Substitutions in a minibinder against an Asp23/Gls24 family protein

The target is an Asp23/Gls24 family envelope stress response protein from Atribacterota.

Target sequence: MKGCEVLLEEGKVTYSFRVLQKLIECLLQSIPGVESLEKNREESIRLDARGDLLSVNLFLILTLERRVPETAWEIQKRVKEKIEKETALRVDHINIYVQGFATGHLSSFSLQGVLKT

Starting binder sequence: SEELEEIVTILIQILRQMIDLEFAEDLPDPVPVELDVSIEELLEKAQELAEKLGDPEFLEEVEQLYRAYSGVSQ

The two are predicted to dock like this:
């Protein structure tokens, strides 16, 4: 199981990446402007850690009903706050890869797919 | 066709979001967001489809997007 370890005064603490991914996934469901994780990927939340420093890569479908910059800023803020509040980890950066958009009458539109239309 | 009109409408909406993201000035810090395709690729596709439809309103929308992108593109 992939994860990371952090040294504390009391000893080592291990954080499973699977648990961190679930934490982030649940949080994303509460953020306006986020429709879902990208379903056509092996991993839609990719985590990298060096010591206690975590980098988060998110592959998302967003809605068109909210400005992307506002949605992205809120994702950055809330994911960082949640991880740093509940773990001994620090968030280095959060990269957001928008794979497509959800629409009212159509499901999601893949950006690569629309180029092939 | 009705399907092509929907696709062009959605593509124009996406392009507005991408241009907004590129040049957003009202956020405290730059946000590291990447899209799967370039604005130029989507503009070219939107032009192609709007021409296929022959609808002057869609063609005007696409021209406005080109101007917005060119005015801020360096």
């Amino acid at each position: 199981m992939k994860g990371c370890e952090v040294l504390l005064e009391e000893g080592k603490v291990t954080y499973s990446f699977r648990v961190l991914q679930k934490l982030i996934e649940c949080l994303l469901q509460s953020i306006p402007g986020v429709e879902s994780l990208e379903k056509n990927r092996e991993e839609s939340i990719r985590l990298d850690a060096r010591g206690d420093l975590l980098s988060v890569n998110l592959f998302l479908i967003l809605t068109l009903e909210r400005r992307v910059p506002e949605t992205a800023w809120e994702i950055q803020k809330r994911v960082k706050e949640k991880i740093e509040k509940e773990t001994a980890l620090r968030v280095d950066h959060i990269n957001i890869y928008v794979q497509g958009f959800a629409t009212g009458h159509l499901s999601s539109f893949s950006l690569q797919g629309v180029l092939k239309t | 066709s009705e399907e092509l009109e929907e696709i062009v409408t959605i593509l124009i909406q996406i392009l507005r979001q991408m241009i907004d993201l590129e040049f957003a000035e009202d956020l405290p810090d730059p946000v590291p967001v990447e899209l799967d395709v370039s604005i130029e690729e989507l503009l070219e596709k939107a032009q192609e489809l709007a021409e296929k439809l022959g609808d002057p309103e869609f063609l005007e929308e696409v021209e406005q997007l080109y101007r917005a992108y060119s005015g801020v593109s360096q």

All structures and changes in binding described here are predictions, not measurements.

The first design makes the binder substitutions Q13->E and L27->G. It ranks about the same as the starting binder, which remains the working design. In helix 1, Q13 rests against the target's L64, and in the following loop L27 lies on the target's P69 and W73. Neither replacement holds a steady contact. The binder's I10, V33 and L35 pick up target residues L64, A72 and V98 respectively, which may offset the loss.

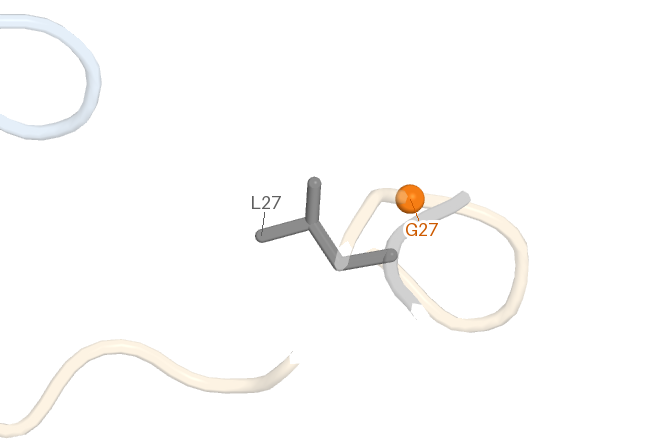
L27->G, with the old binder laid onto the new pose, the old side chain gray and the new residue orange; target residues, blue in other close-ups, are too distant to be drawn. Here and below, any dashes link polar atoms that lie close in one sampled model; a bond that most other predictions lack is treated as absent in the text.

Next come I10->V in helix 1 and L49->R in helix 2. The predicted effect is neutral, and neither is kept. The shorter valine still touches the target's F109 but no longer reaches its T103. Arginine settles against the target's terminal T117, which leucine only grazes, and hydrogen bonds to its backbone. The loss and gain may cancel, or both may matter little.

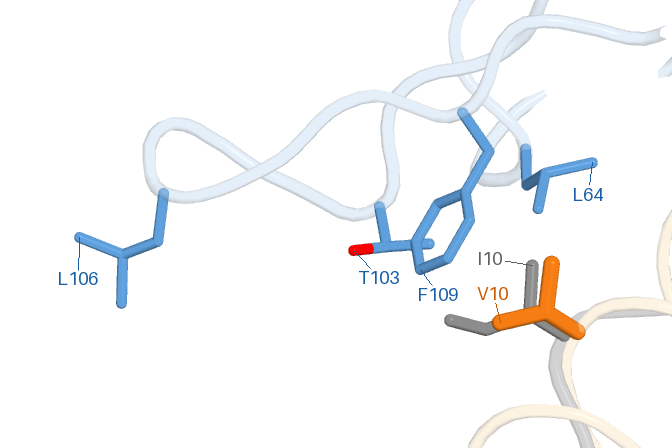
I10->V, with target residues L64, T103, L106 and F109.

With I14->T and D36->A, the binder ranks better and becomes the working design. In helix 1, threonine retains the target's F101 but gives up isoleucine's contacts with L64 and L111. Just past the binder's strand, A36 keeps the backbone hydrogen bond to the target's V98 and the contact with L111, while trading Q112 for Q99. The contacts do not readily explain the gain. Removing a charge beside the hydrophobic L111 may help, but neither substitution can be credited alone.

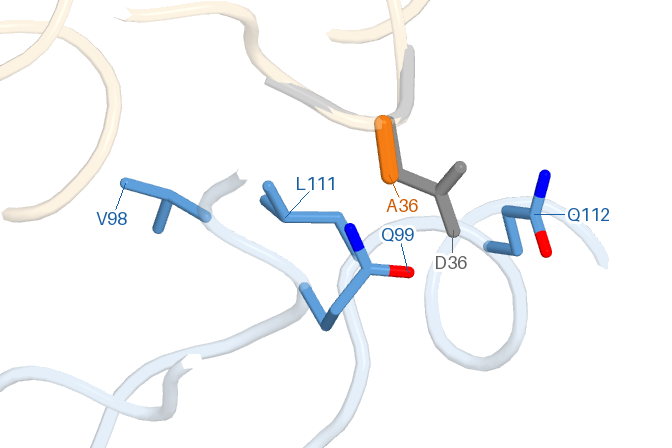
D36->A among the target's V98, Q99, L111 and Q112.

The helix 1 pair I10->M and D20->N ranks worse and is dropped. Methionine keeps the contacts with the target's T103 and F109 and also reaches L106. D20 forms a salt bridge with the target's R67 and leans on P69, whereas the neutral asparagine holds neither. Losing the charge pair plausibly costs more than the extra packing returns.

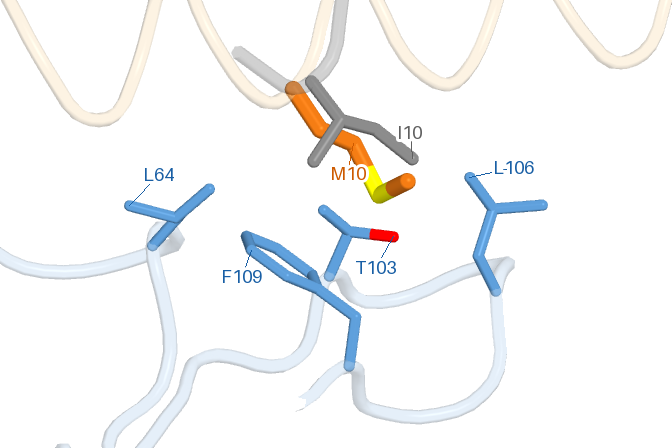
I10->M, shown with L64, T103, L106 and F109 of the target.

For D26->E in the loop and V33->L in the strand, the predicted effect is strongly negative, so the working design stands. Glutamate loses the salt bridge that D26 makes with the target's R67, and the binder's D20 loses its own bridge to that arginine. Leucine touches the target's V98 as well as I96. Its added bulk could be shifting the binder, or the loss of charge pairing could be the main cost.

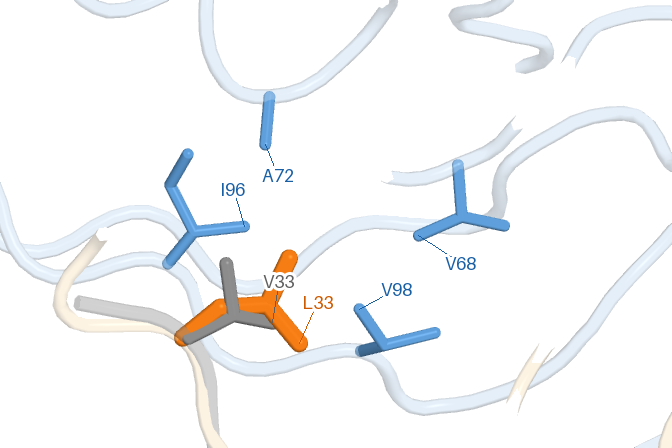
V33->L, with target residues V68, A72, I96 and V98.

A design carrying A24->P and A36->Q ranks far worse and is set aside. A24, in the loop after helix 1, sits on the target's P69; proline loses that contact and may distort the turn. Q36 gains hydrogen bonds to the target's Q99 and Q112 but loses the backbone pairing with V98. These new bonds seem a poor exchange for main-chain pairing, though the proline could equally be responsible.

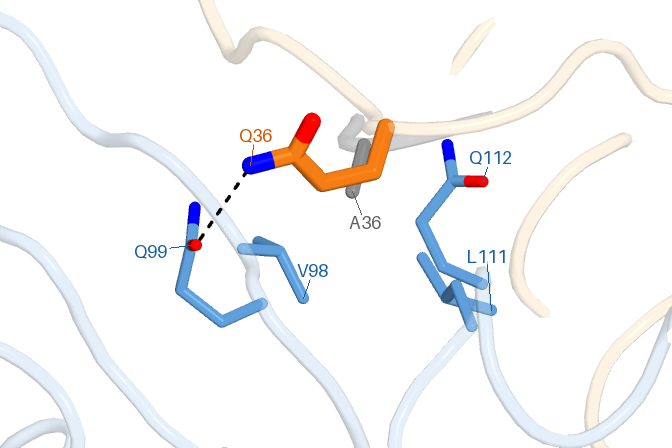
A36->Q beside the target's V98, Q99, L111 and Q112.

The loop substitutions A24->R and D29->E have a large negative predicted effect and are not kept. Arginine gives up alanine's contact with the target's P69, and E29 finds no stable partner where D29 just brushes the target's W73. The binder's Q17 also stops packing against the target's L64. A long, positive side chain may be unwelcome so near the target's R67.

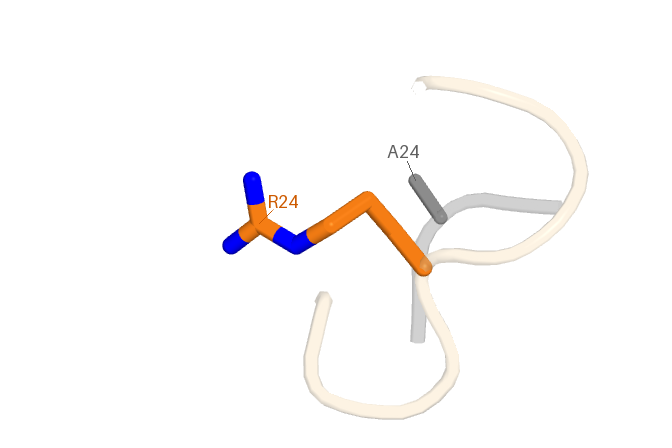
A24->R, with the old binder laid onto the new pose and no target residue near enough to be drawn.

Combining D20->M and L21->M in helix 1 gives a design that ranks far worse, and it is discarded. M20 still lies against the target's R67 but cannot form the salt bridge, and it leaves P69. M21 touches the target's V68 in addition to the P69 that leucine covers. Nonpolar contact with the arginine appears not to replace a charge pair, although the more flexible side chain at position 21 may also cost something.

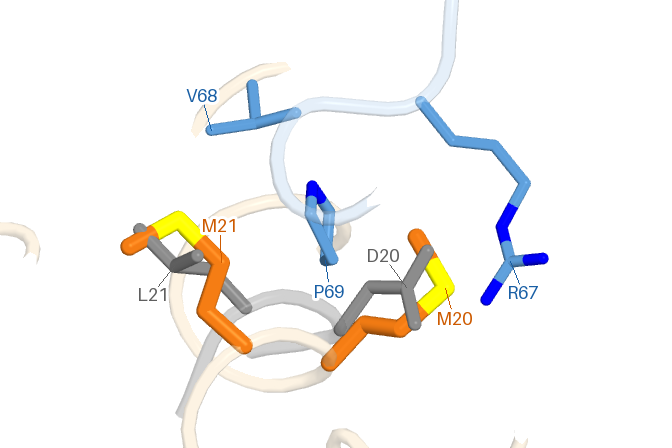
L21->M and D20->M, with the target's R67, V68 and P69.

The predicted effect of P28->G with E41->Q is negative, leaving the working design unchanged. The ring of P28 rests on the target's W73, and glycine removes that contact while probably loosening the loop. In helix 2, Q41 meets the target's L115 just as glutamate does. The contacts therefore point to the missing proline as the likelier cause.

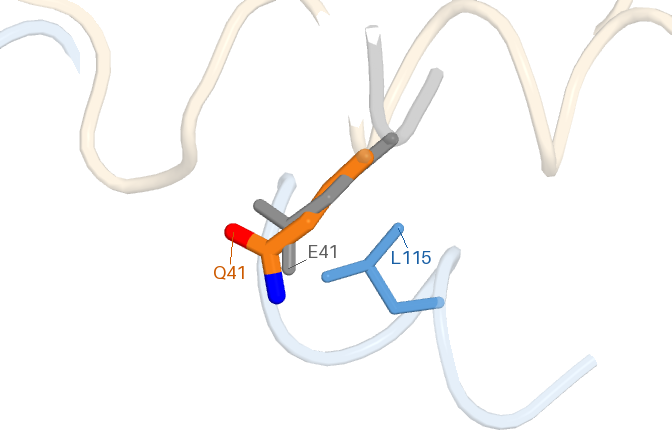
E41->Q next to L115 of the target.

With V33->I and A36->L, the design ranks far worse and is dropped. In the working design, V33 touches the target's I96 and A36 pairs with the backbone of its V98. The variant cannot be placed on the target with confidence, so its contacts offer no explanation. One possibility is that larger side chains crowd the paired strands.

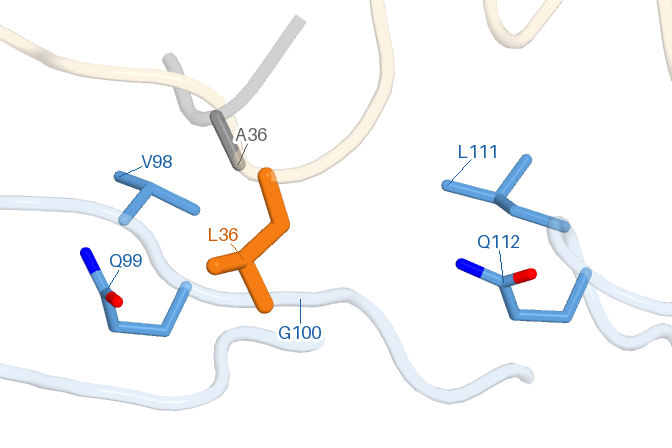
A36->L, with target residues V98, Q99, G100, L111 and Q112.

D20->S and E41->F together have a strongly negative predicted effect, and neither goes forward. The modelled binding position is again too uncertain to interpret. Serine lacks the charge that D20 offers the target's R67, and phenylalanine puts a bulky ring where E41 meets the target's L115, but their shares of the damage are unknown.

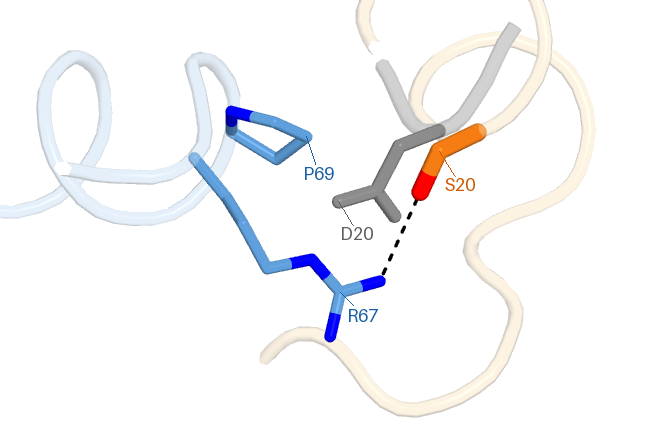
D20->S, with the target's R67 and P69.

The next design, L35->F in the strand and K45->R in helix 2, ranks better and takes over as the working design. Where leucine touches only the target's V98, phenylalanine spans V98, F101 and L111, apparently filling this hydrophobic patch more fully. Arginine keeps lysine's hydrogen bonds to the backbone of the target's L115 and T117 and adds packing against T117. Either may contribute. The gain comes even though the binder's D26 loses its salt bridge to the target's R67.

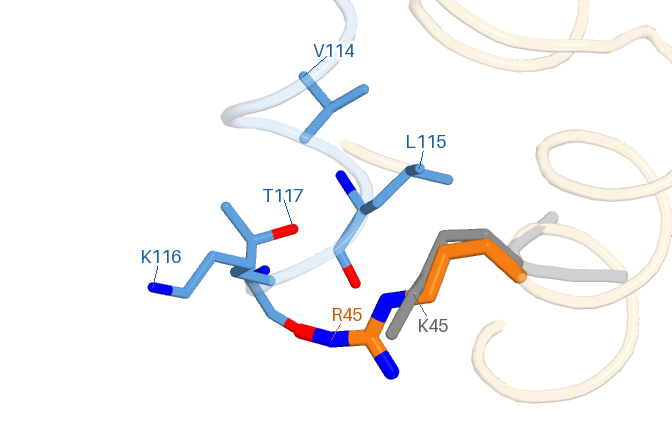
K45->R alongside target residues V114, L115, K116 and T117.

For D26->M and P32->W, the predicted effect is negative, and both are left behind. D26 now only skims the target's W73, and methionine makes no lasting contact. At the start of the strand, tryptophan trades proline's contact with the target's Q76 for N95 and extends the backbone pairing from I96 to I94. Meanwhile the binder's L27 comes off the target's A72 and W73. The longer pairing may come at the expense of the loop's fit.

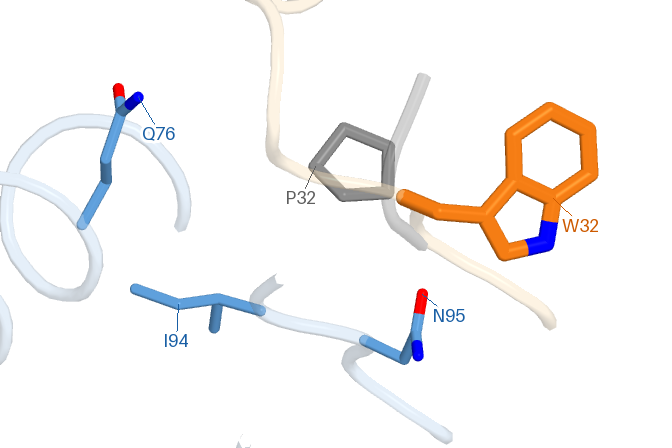
P32->W, with Q76, I94 and N95 of the target.

Introducing D20->E and L21->P makes the binder rank far worse, so the working design stays. Glutamate keeps the charge yet loses the salt bridge to the target's R67, and proline loses leucine's contacts with the target's V68 and P69. The binder's A24 leaves P69 too. Proline cannot donate a helical backbone hydrogen bond, so it probably disturbs the end of helix 1, making the glutamate hard to judge.

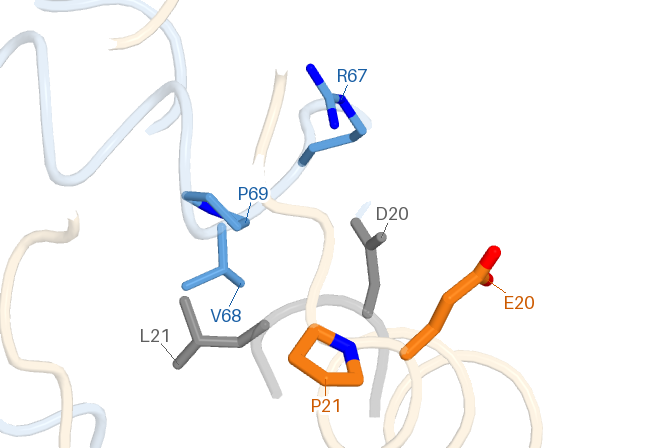
L21->P and D20->E, shown with target residues R67, V68 and P69.

L11->I with P32->N has a positive predicted effect, and both enter the working design. In helix 1, isoleucine touches the target's V114 as leucine does. N32 keeps the pairing with the target's I96, lies against N95, and hydrogen bonds through its backbone to Q76, which proline only touches. In the binder's loop, D29 gains a hydrogen bond to the target's W73 and D26 regains R67, though it also nears the like-charged E70 and L27 loses some packing. A freer backbone at position 32 may allow these polar contacts, but its effect is not isolated.

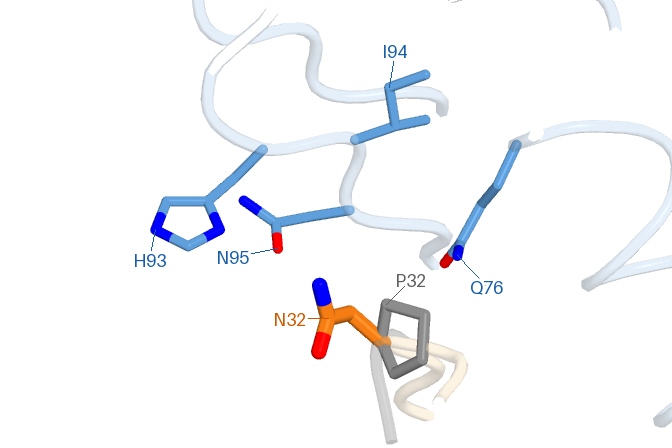
P32->N beside the target's Q76, H93, I94 and N95.

The design with L21->M and F35->L ranks far worse and is not kept. Leucine at position 35 still reaches the target's V98, F101 and L111, but not V68, which the ring now also contacts. M21 adds V68 to its contact with the target's P69, without rescuing the design. This fits a preference for an aromatic ring at 35, though methionine at 21 also appears in an earlier design that ranks far worse.

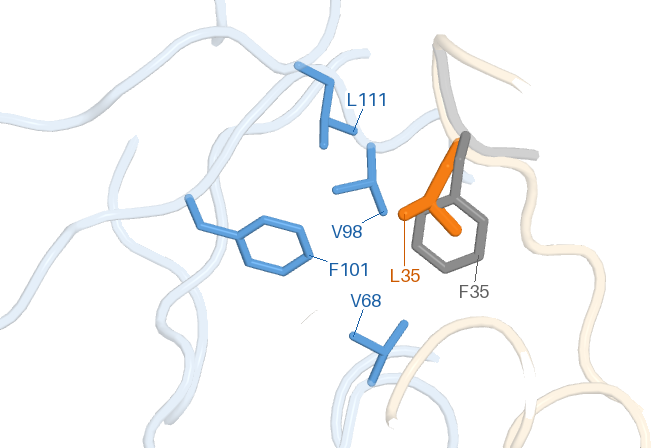
F35->L among target residues V68, V98, F101 and L111.

I10->N and E41->Q leave the ranking essentially unchanged, and the working design is retained. Asparagine keeps the contact with the target's F109 and glutamine the one with L115. The binder's F35 loses the target's V68, and R45 its hydrogen bond to L115, at no evident net cost. Both substituted positions seem tolerant, which strengthens the suspicion that P28->G causes the earlier decline seen with E41->Q.

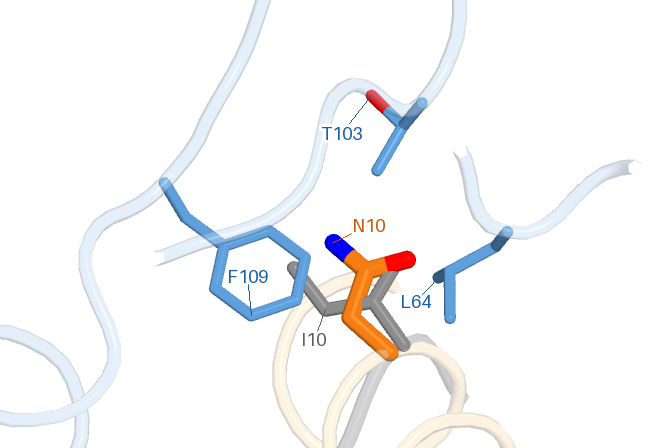
I10->N, with the target's L64, T103 and F109.

In the loop, A24->M and D29->M give a strongly negative predicted effect and are discarded. M24 still touches the target's P69, while M29 replaces a hydrogen bond to the target's W73 with nonpolar contact. The binder's D20 comes off P69, and its D26 loses the bridge to R67. Extra bulk at position 24 may push this turn away, consistent with the other replacements for that alanine.

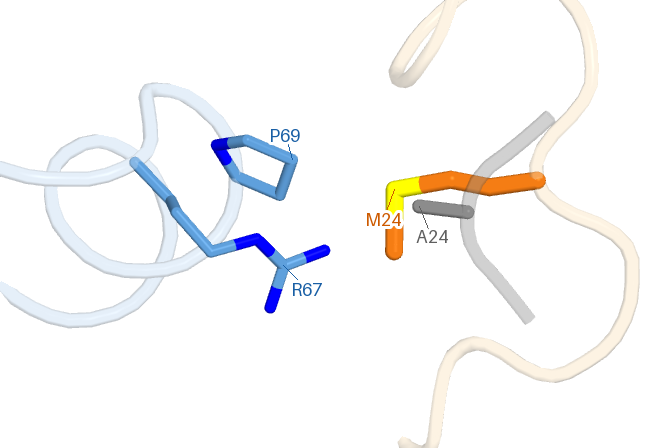
A24->M, with R67 and P69 of the target.

The best design overall carries L11->I, I14->T, P32->N, L35->F, D36->A and K45->R. It ranks far better than the starting binder, and its interface is predicted with confidence.

Final binder sequence: SEELEEIVTIIIQTLRQMIDLEFAEDLPDPVNVEFAVSIEELLERAQELAEKLGDPEFLEEVEQLYRAYSGVSQ

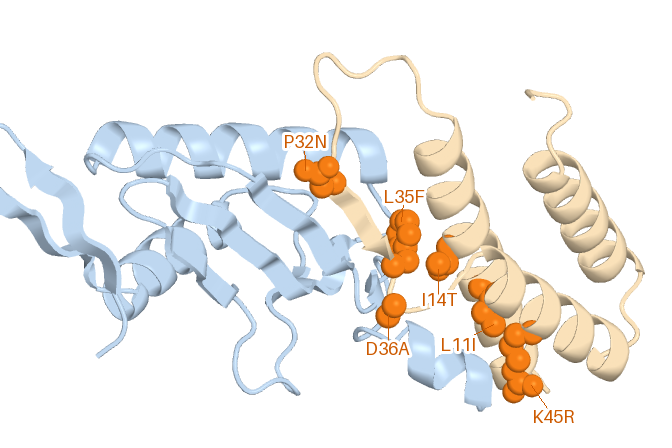
The final complex, with the target pale blue, the binder pale orange and the side chains that differ from the start as orange spheres.

The predictions favor a binder whose residues 32 to 36 pair, backbone to backbone, with the target's strand at I96 and V98. Along this stretch they prefer asparagine at 32, valine at 33, an aromatic ring at 35 against the target's V68, V98, F101 and L111, and a small, uncharged alanine at 36. Helix 1 presents Q17 to the backbone of the target's L64, R66 and V68, aspartate at 20 to R67, and leucine at 21 to P69, with I11 and T14 meeting the target's V114 and F101. In the binder's loop, alanine at 24 fits against P69, while P28, D29 and V31 gather around the target's W73. Arginine at 45 holds the backbone of the target's tail.

Binder positions 10 and 41 appear to accept modest changes. The predictions disfavor designs that replace D20, L21, A24 or P28, enlarge residue 33 or 36, or put tryptophan at 32, even when new contacts appear. Because the substitutions come in pairs, each of these single-position preferences remains an inference.